A surface crowded with carboxylates poses a difficult problem for a binder, because charged groups give up their water reluctantly and the nonpolar side chains among them offer limited area to bury. The target here, a TPR repeat protein from an unclassified Geomicrobium, presents such a surface.

The target sequence is: MAKEVADAGILQDEENEQLYVVKSRLEQDDQPDLAKPDLYRALELNPGNFQAAKSLLDLLFEEEETEEMYRVIEKLRDAGEEDPLYTYYKGKAKHLEDEVEEALVLYEEVRNEIRNDGEAMEEFGYLLIENGRRKDGFEALRQAVILQEDNAGLAAYVERLIQED

The starting design, a minibinder of 89 residues, is: SKLRPSRLTIRKDGDRRRIEAEVKNFVFIADLKRNGNGYRVRRRNRPVPGVAGSLTDADFKQFRKDTRAFKRLVREIGREFAREIRAAS

Computed backbone of the complex, before any changes:
Amino acid sequence: MAKEVADAGILQDEENEQLYVVKSRLEQDDQPDLAKPDLYRALELNPGNFQAAKSLLDLLFEEEETEEMYRVIEKLRDAGEEDPLYTYYKGKAKHLEDEVEEALVLYEEVRNEIRNDGEAMEEFGYLLIENGRRKDGFEALRQAVILQEDNAGLAAYVERLIQED
Amino acid sequence: SKLRPSRLTIRKDGDRRRIEAEVKNFVFIADLKRNGNGYRVRRRNRPVPGVAGSLTDADFKQFRKDTRAFKRLVREIGREFAREIRAAS
Repeated sequence: MAKEVADAGILQDEENEQLYVVKSRLEQDDQPDLAKPDLYRALELNPGNFQAAKSLLDLLFEEEETEEMYRVIEKLRDAGEEDPLYTYYKGKAKHLEDEVEEALVLYEEVRNEIRNDGEAMEEFGYLLIENGRRKDGFEALRQAVILQEDNAGLAAYVERLIQED
Repeated sequence: SKLRPSRLTIRKDGDRRRIEAEVKNFVFIADLKRNGNGYRVRRRNRPVPGVAGSLTDADFKQFRKDTRAFKRLVREIGREFAREIRAAS
């Protein structure tokens, strides 16, 4: 099994971050409590492993652990790593905390980087509408509909927004 | 926070799962398909048949709220599906 091979590799070299990333991939869908320590270890060994950082932030977001998300992002910045996606994850955490204005600022900073992410554009659109920015929210949701062809519920929402103009 | 569907079904068909949750004027639908040792998700949400032309701003405010709750439900079921995939391999 691939997990047993990763475990055996770790016994041979406890400082090979790729083995922890491989192990975490095998764990993250069904055993996130096992995946997180492996991802933390991978980032300790190589803070530049973007894939590990993304996986960890996804798991933390699913658990609504916003304070830990901030700590992870700050640790990565302190290690000299910065990526627009980390700003996006901070925006998601602020949105979970109902910090609507701060979440909007963060999403605005990265709107071009998330422009082709249908779920991100959907959330950005909802946030804009919630904050009274109807026209901007319509534009974000229209893009989200293009990216999510099968979401007829979202398409109906966009259609409603057109009709009220 | 938690989805409150009037109807919830989870259909299993080999390497596929379909989650359907009817909540007020919308049917939230997610298709899960095995992808290696994990799975992929595709959302197919839609208005309840026959009501699309009568949906209000309040209906869409609820839709926004329920979309987040439905995503959480899908992740919970997806973890179970992933465990089944692992147990079968």

Nothing here is measured experimentally; structures and binding effects alike are computational predictions. Each step mutates the binder and is compared with the template, the best design up to that point.

The first step is Phe60→Leu, and computed binding goes down. Phe60, on the binder's helix, lies against target Ala156, Tyr157 and Arg160. With leucine the binder shifts, placing this side chain among target Tyr126, Ile129, Tyr157 and Leu161, while its fourth strand loses contacts with target Asp150 and Ala152. The flat ring may set a position that also suits the strand.

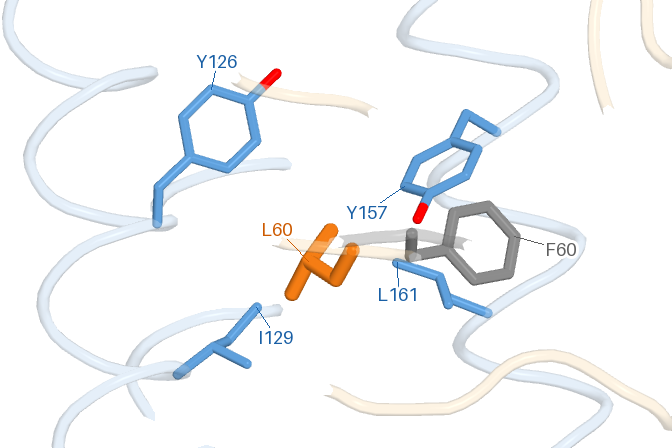
Phe60→Leu, with the old binder overlaid on the new pose, shows the old side chain in gray, the new in orange, and target Tyr126, Ile129, Tyr157 and Leu161 in blue. These views use one predicted model apiece and draw its polar contacts as dashes; only those that persist from model to model count as bonds in the text.

Arg42→Lys + Asp57→Ile + Thr67→Glu gives a predicted loss. Strand residue Arg42 gives up its salt bridge to target Asp150, and helix residue Asp57 its bridge to target Arg160. In a shifted pose, Ile57 meets target Tyr126, Ile129 and Tyr157, while Lys42 and Glu67 find no lasting partner. The new packing apparently fails to compensate, though no single mutation can be blamed.

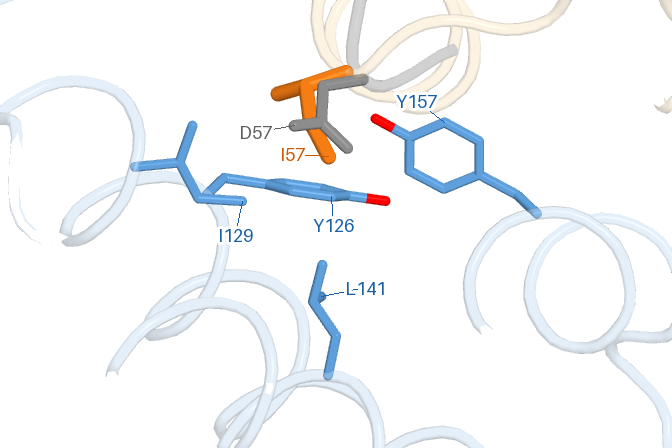
Asp57→Ile is shown with target Tyr126, Ile129, Leu141 and Tyr157, the old binder overlaid on the new pose.

Phe60→Ile scores below the template. The binder again moves, with Ile60 resting on target Ile129 and Leu161 and the strand losing contacts with target Asp150. Taken with the leucine result, this suggests that hydrophobicity alone cannot replace the ring's size and shape.

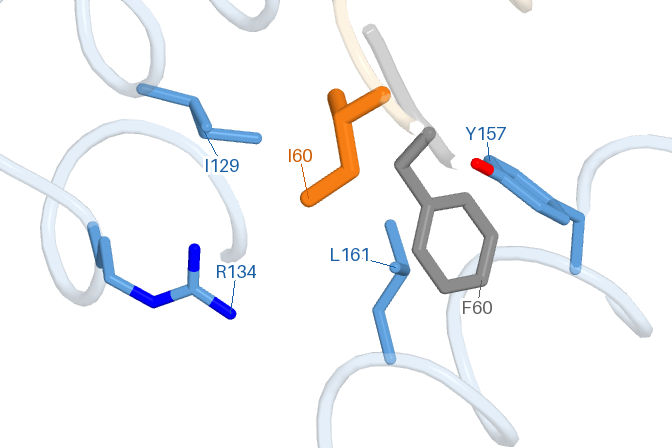
Phe60→Ile is shown with target Ile129, Arg134, Tyr157 and Leu161, the old binder overlaid on the new pose.

With Arg43→Lys + Asn45→Val + Asp57→Ile, the modelled interface deteriorates sharply. In the template, Arg43 pairs with target Glu119 and Glu122, and the Asn45 backbone hydrogen-bonds to that of target Ala152 and Gly153. Disturbing these while removing the charge of Asp57 may cost too much, but the variant cannot be placed reliably and the contributions remain unresolved.

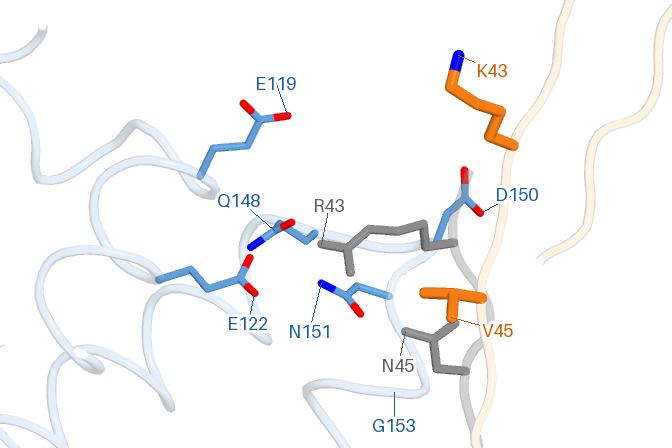
Asn45→Val and Arg43→Lys appear with target Glu119, Glu122, Gln148, Asp150, Asn151 and Gly153.

The predicted effect of Ala82→Glu is strongly negative. Ala82, near the end of the helix, sits against target Asp29 and Asp30. A larger, anionic side chain would plausibly crowd and repel them, although no dependable pose emerges to confirm this.

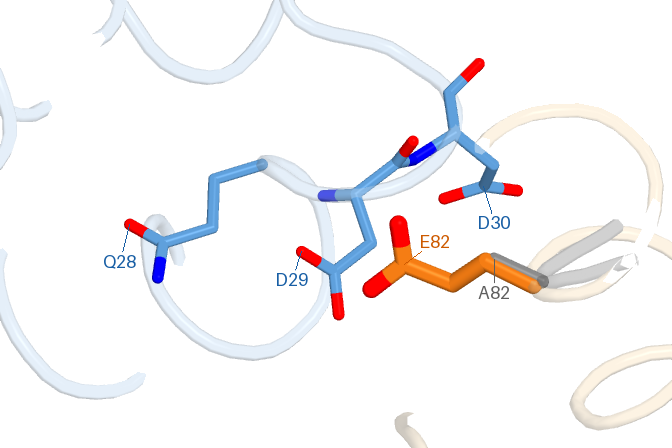
Ala82→Glu is overlaid on the earlier pose beside target Gln28, Asp29 and Asp30.

After Arg75→His, computed binding goes down. Histidine preserves this helix position's packing against target Glu62 and adds a hydrogen bond, but binder Tyr39 and Ala82 lose touch with target Asp29 and Asp30, respectively. A shorter, mostly neutral side chain probably complements this acidic region less well.

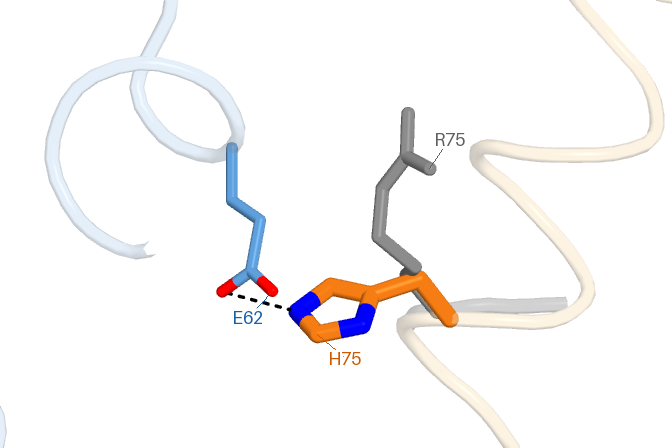
Arg75→His is drawn beside target Glu62.

Arg44→Asn brings a large predicted loss. From the fourth strand, Arg44 lies along target Asp150 and forms a salt bridge with it, whereas the variant has no well-defined placement. Asparagine lacks both the reach and the charge of arginine, and either could matter.

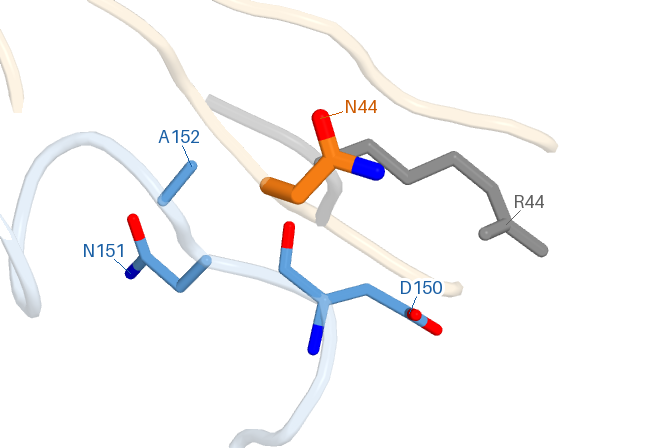
Arg44→Asn is overlaid on the earlier pose near target Asp150, Asn151 and Ala152.

For Arg86→Ser, the predicted effect is negative. A salt bridge from the end of the binder's helix to target Asp30 dwindles to a glancing contact, which likely accounts for the loss.

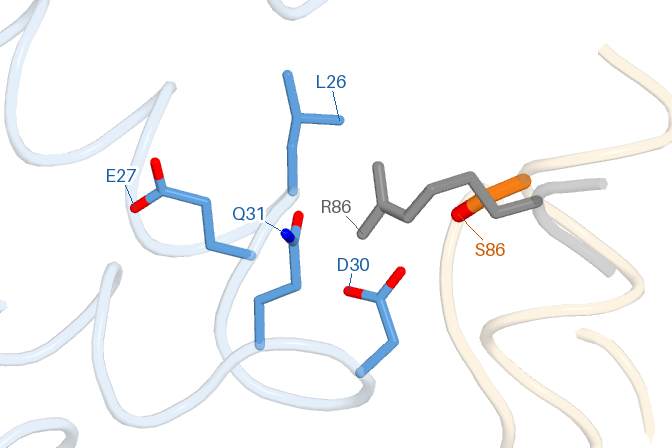
Arg86→Ser appears with target Leu26, Glu27, Asp30 and Gln31.

The modelled interface deteriorates with Lys71→Glu. The mutation replaces a mid-helix salt bridge to target Glu119 with neighbouring negative charges. New bridges from binder Arg42 to target Glu149 and from binder Arg86 to target Asp29 seem insufficient to offset the repulsion.

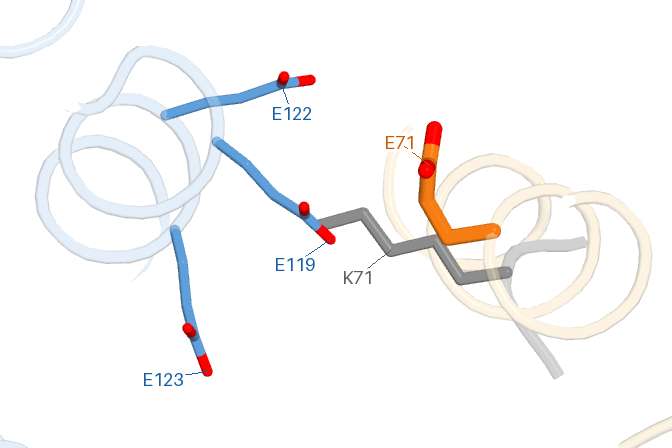
Lys71→Glu is drawn with target Glu119, Glu122 and Glu123.

Pro47→Gly + Phe60→Ala + Arg68→Lys scores far below the template. Beforehand, Pro47 rests on target Ala152 and Arg68 only grazes target His95 and Leu96; afterwards, the binder's position is uncertain. Removal of the Phe60 ring is a reasonable suspect given the earlier steps, but glycine may also loosen the strand.

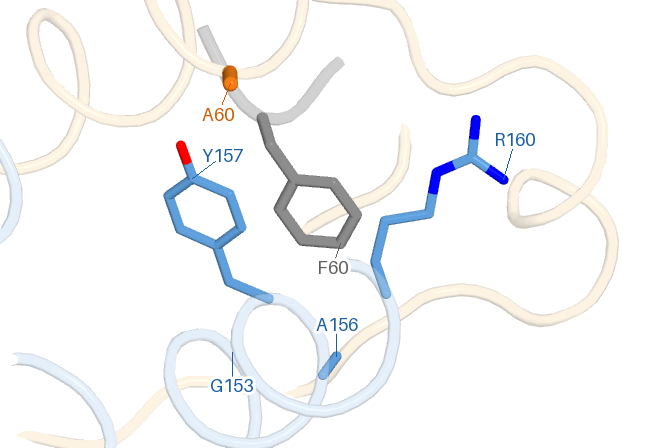
Phe60→Ala is overlaid on the earlier pose with target Gly153, Ala156, Tyr157 and Arg160.

Pro47→Phe + Thr56→Asn + Arg64→Ile produces a predicted loss. On the helix, Ile64 still touches target Tyr126 but cannot reproduce arginine's salt bridge to target Glu130 or hydrogen bond to target Tyr157. The binder shifts, Phe47 reaches that same Tyr157, and loop residue Asn56 has no stable partner. Binder Arg42, Asn45 and Asp57 also lose polar contacts, so the cost may be widely shared.

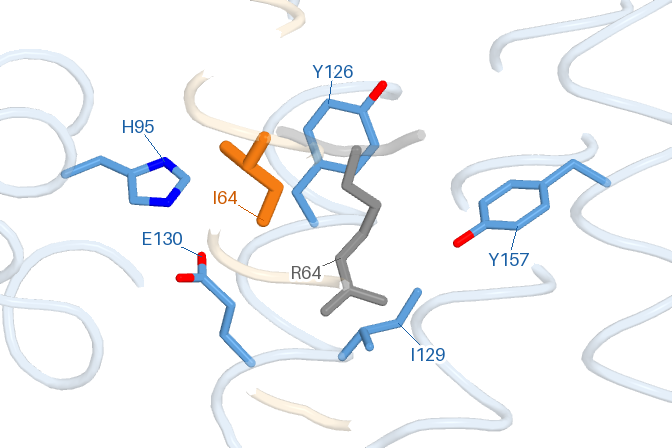
Arg64→Ile appears among target His95, Tyr126, Ile129, Glu130 and Tyr157.

With Pro47→Trp + Asp57→Asn + Arg83→Tyr, computed binding goes down. Position 47 trades target Ala152 for Ala156, Asn57 forfeits the salt bridge to target Arg160, and Tyr83 loses arginine's packing and hydrogen bond to the backbone of target Asp30. Neutralizing Asp57 should ease repulsion from target Glu164, but any such benefit appears outweighed.

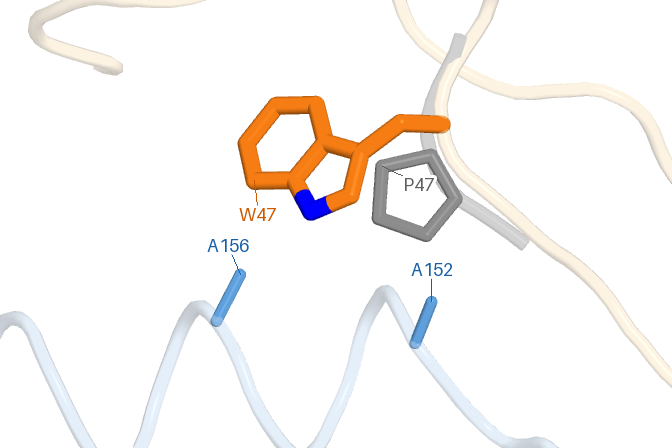
Pro47→Trp is shown with target Ala152 and Ala156, the old binder overlaid on the new pose.

Asn35→Asp yields a predicted gain and is carried into the template. This position on the third strand makes no persistent target contact before or after. Binder Asn45 gains packing against target Asn151, but that also occurs in the preceding, unfavorable step, so the contacts do not explain the result.

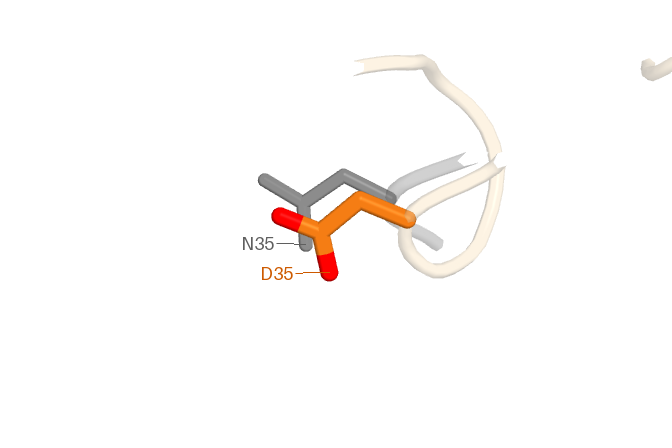
Asn35→Asp is shown with the old binder overlaid on the new pose and no target residue near enough to draw.

Lys24→Arg + Asp31→Asn + Arg43→Thr scores above this new template, and all three mutations are kept. Positions 24, in a loop, and 31, on the third strand, have no steady partner before or after. Arg43 has already lost its original salt bridges in the template and, like Thr43, merely brushes target Asp150. Elsewhere, binder Arg68 gains packing against target Glu64, and binder Arg75 meets target Leu59 and pairs with target Glu62. Binder Arg72 loses its bridge to target Glu64, and Ala82 its contact with target Asp30. The benefit seems indirect and cannot be assigned to one mutation.

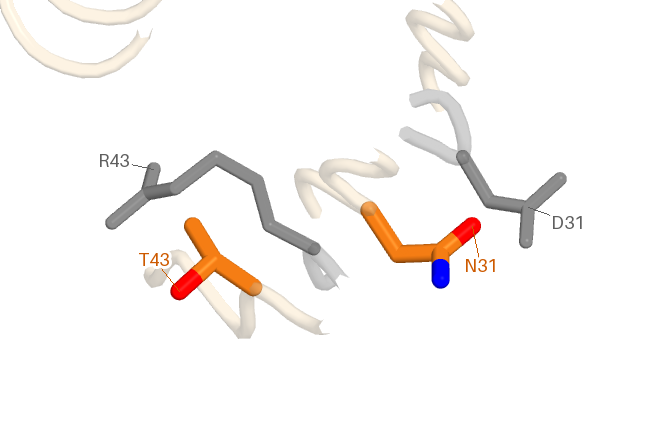
Arg43→Thr and Asp31→Asn are shown with no target residue near enough to draw.

For Leu55→Trp, the predicted effect is negative. This loop residue keeps its backbone hydrogen bond to target Arg160, and the indole adds contact with target Ala156. The contacts offer no clear reason for the loss.

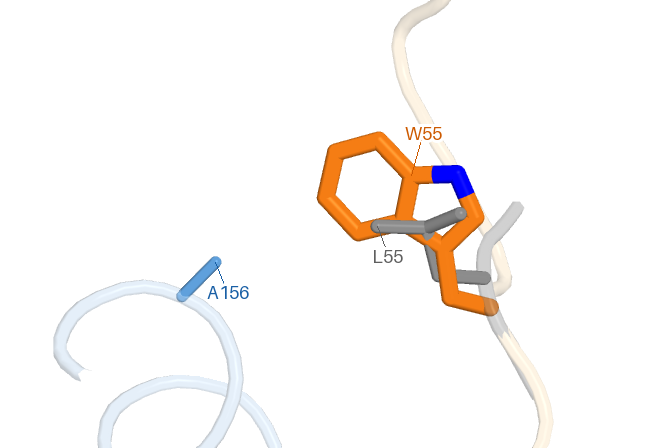
Leu55→Trp is drawn beside target Ala156.

The best design overall carries Lys24→Arg + Asp31→Asn + Asn35→Asp + Arg43→Thr. Its computed binding is far above that of the start, and its interface is modelled with confidence.

Its sequence is: SKLRPSRLTIRKDGDRRRIEAEVRNFVFIANLKRDGNGYRVRTRNRPVPGVAGSLTDADFKQFRKDTRAFKRLVREIGREFAREIRAAS

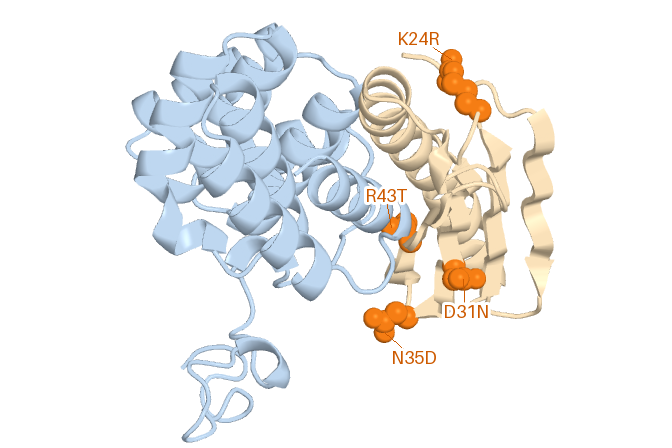
The final complex shows the target in pale blue, the binder in pale orange, and side chains that differ from the start as orange spheres.

For this target, the predictions favor a binder that fits closely against the helix running from target Ala152 to Arg160. Phenylalanine is preferred at binder position 60, over target Ala156 and Tyr157, with Phe26, Pro47 and Phe63 covering target Ala152 and Gly153. Polar contacts border this patch: binder Asn45 hydrogen-bonds along target Asp150 to Gly153, Arg44 lies against target Asp150, and Asp57 pairs with target Arg160.

Along the binder's helix, the predictions favor long cationic side chains, with Arg64, Arg68, Lys71 and Arg75 meeting target Glu130, Glu64, Glu119 and Glu62, respectively. They disfavor acids at binder positions 71 and 82, aliphatic replacements for Phe60, tryptophan at 55, and the shorter, neutral residues tried in place of Arg44, Arg75 and Arg86. The predicted gains come from mutations with little or no direct contact, which leave the principal interface side chains intact.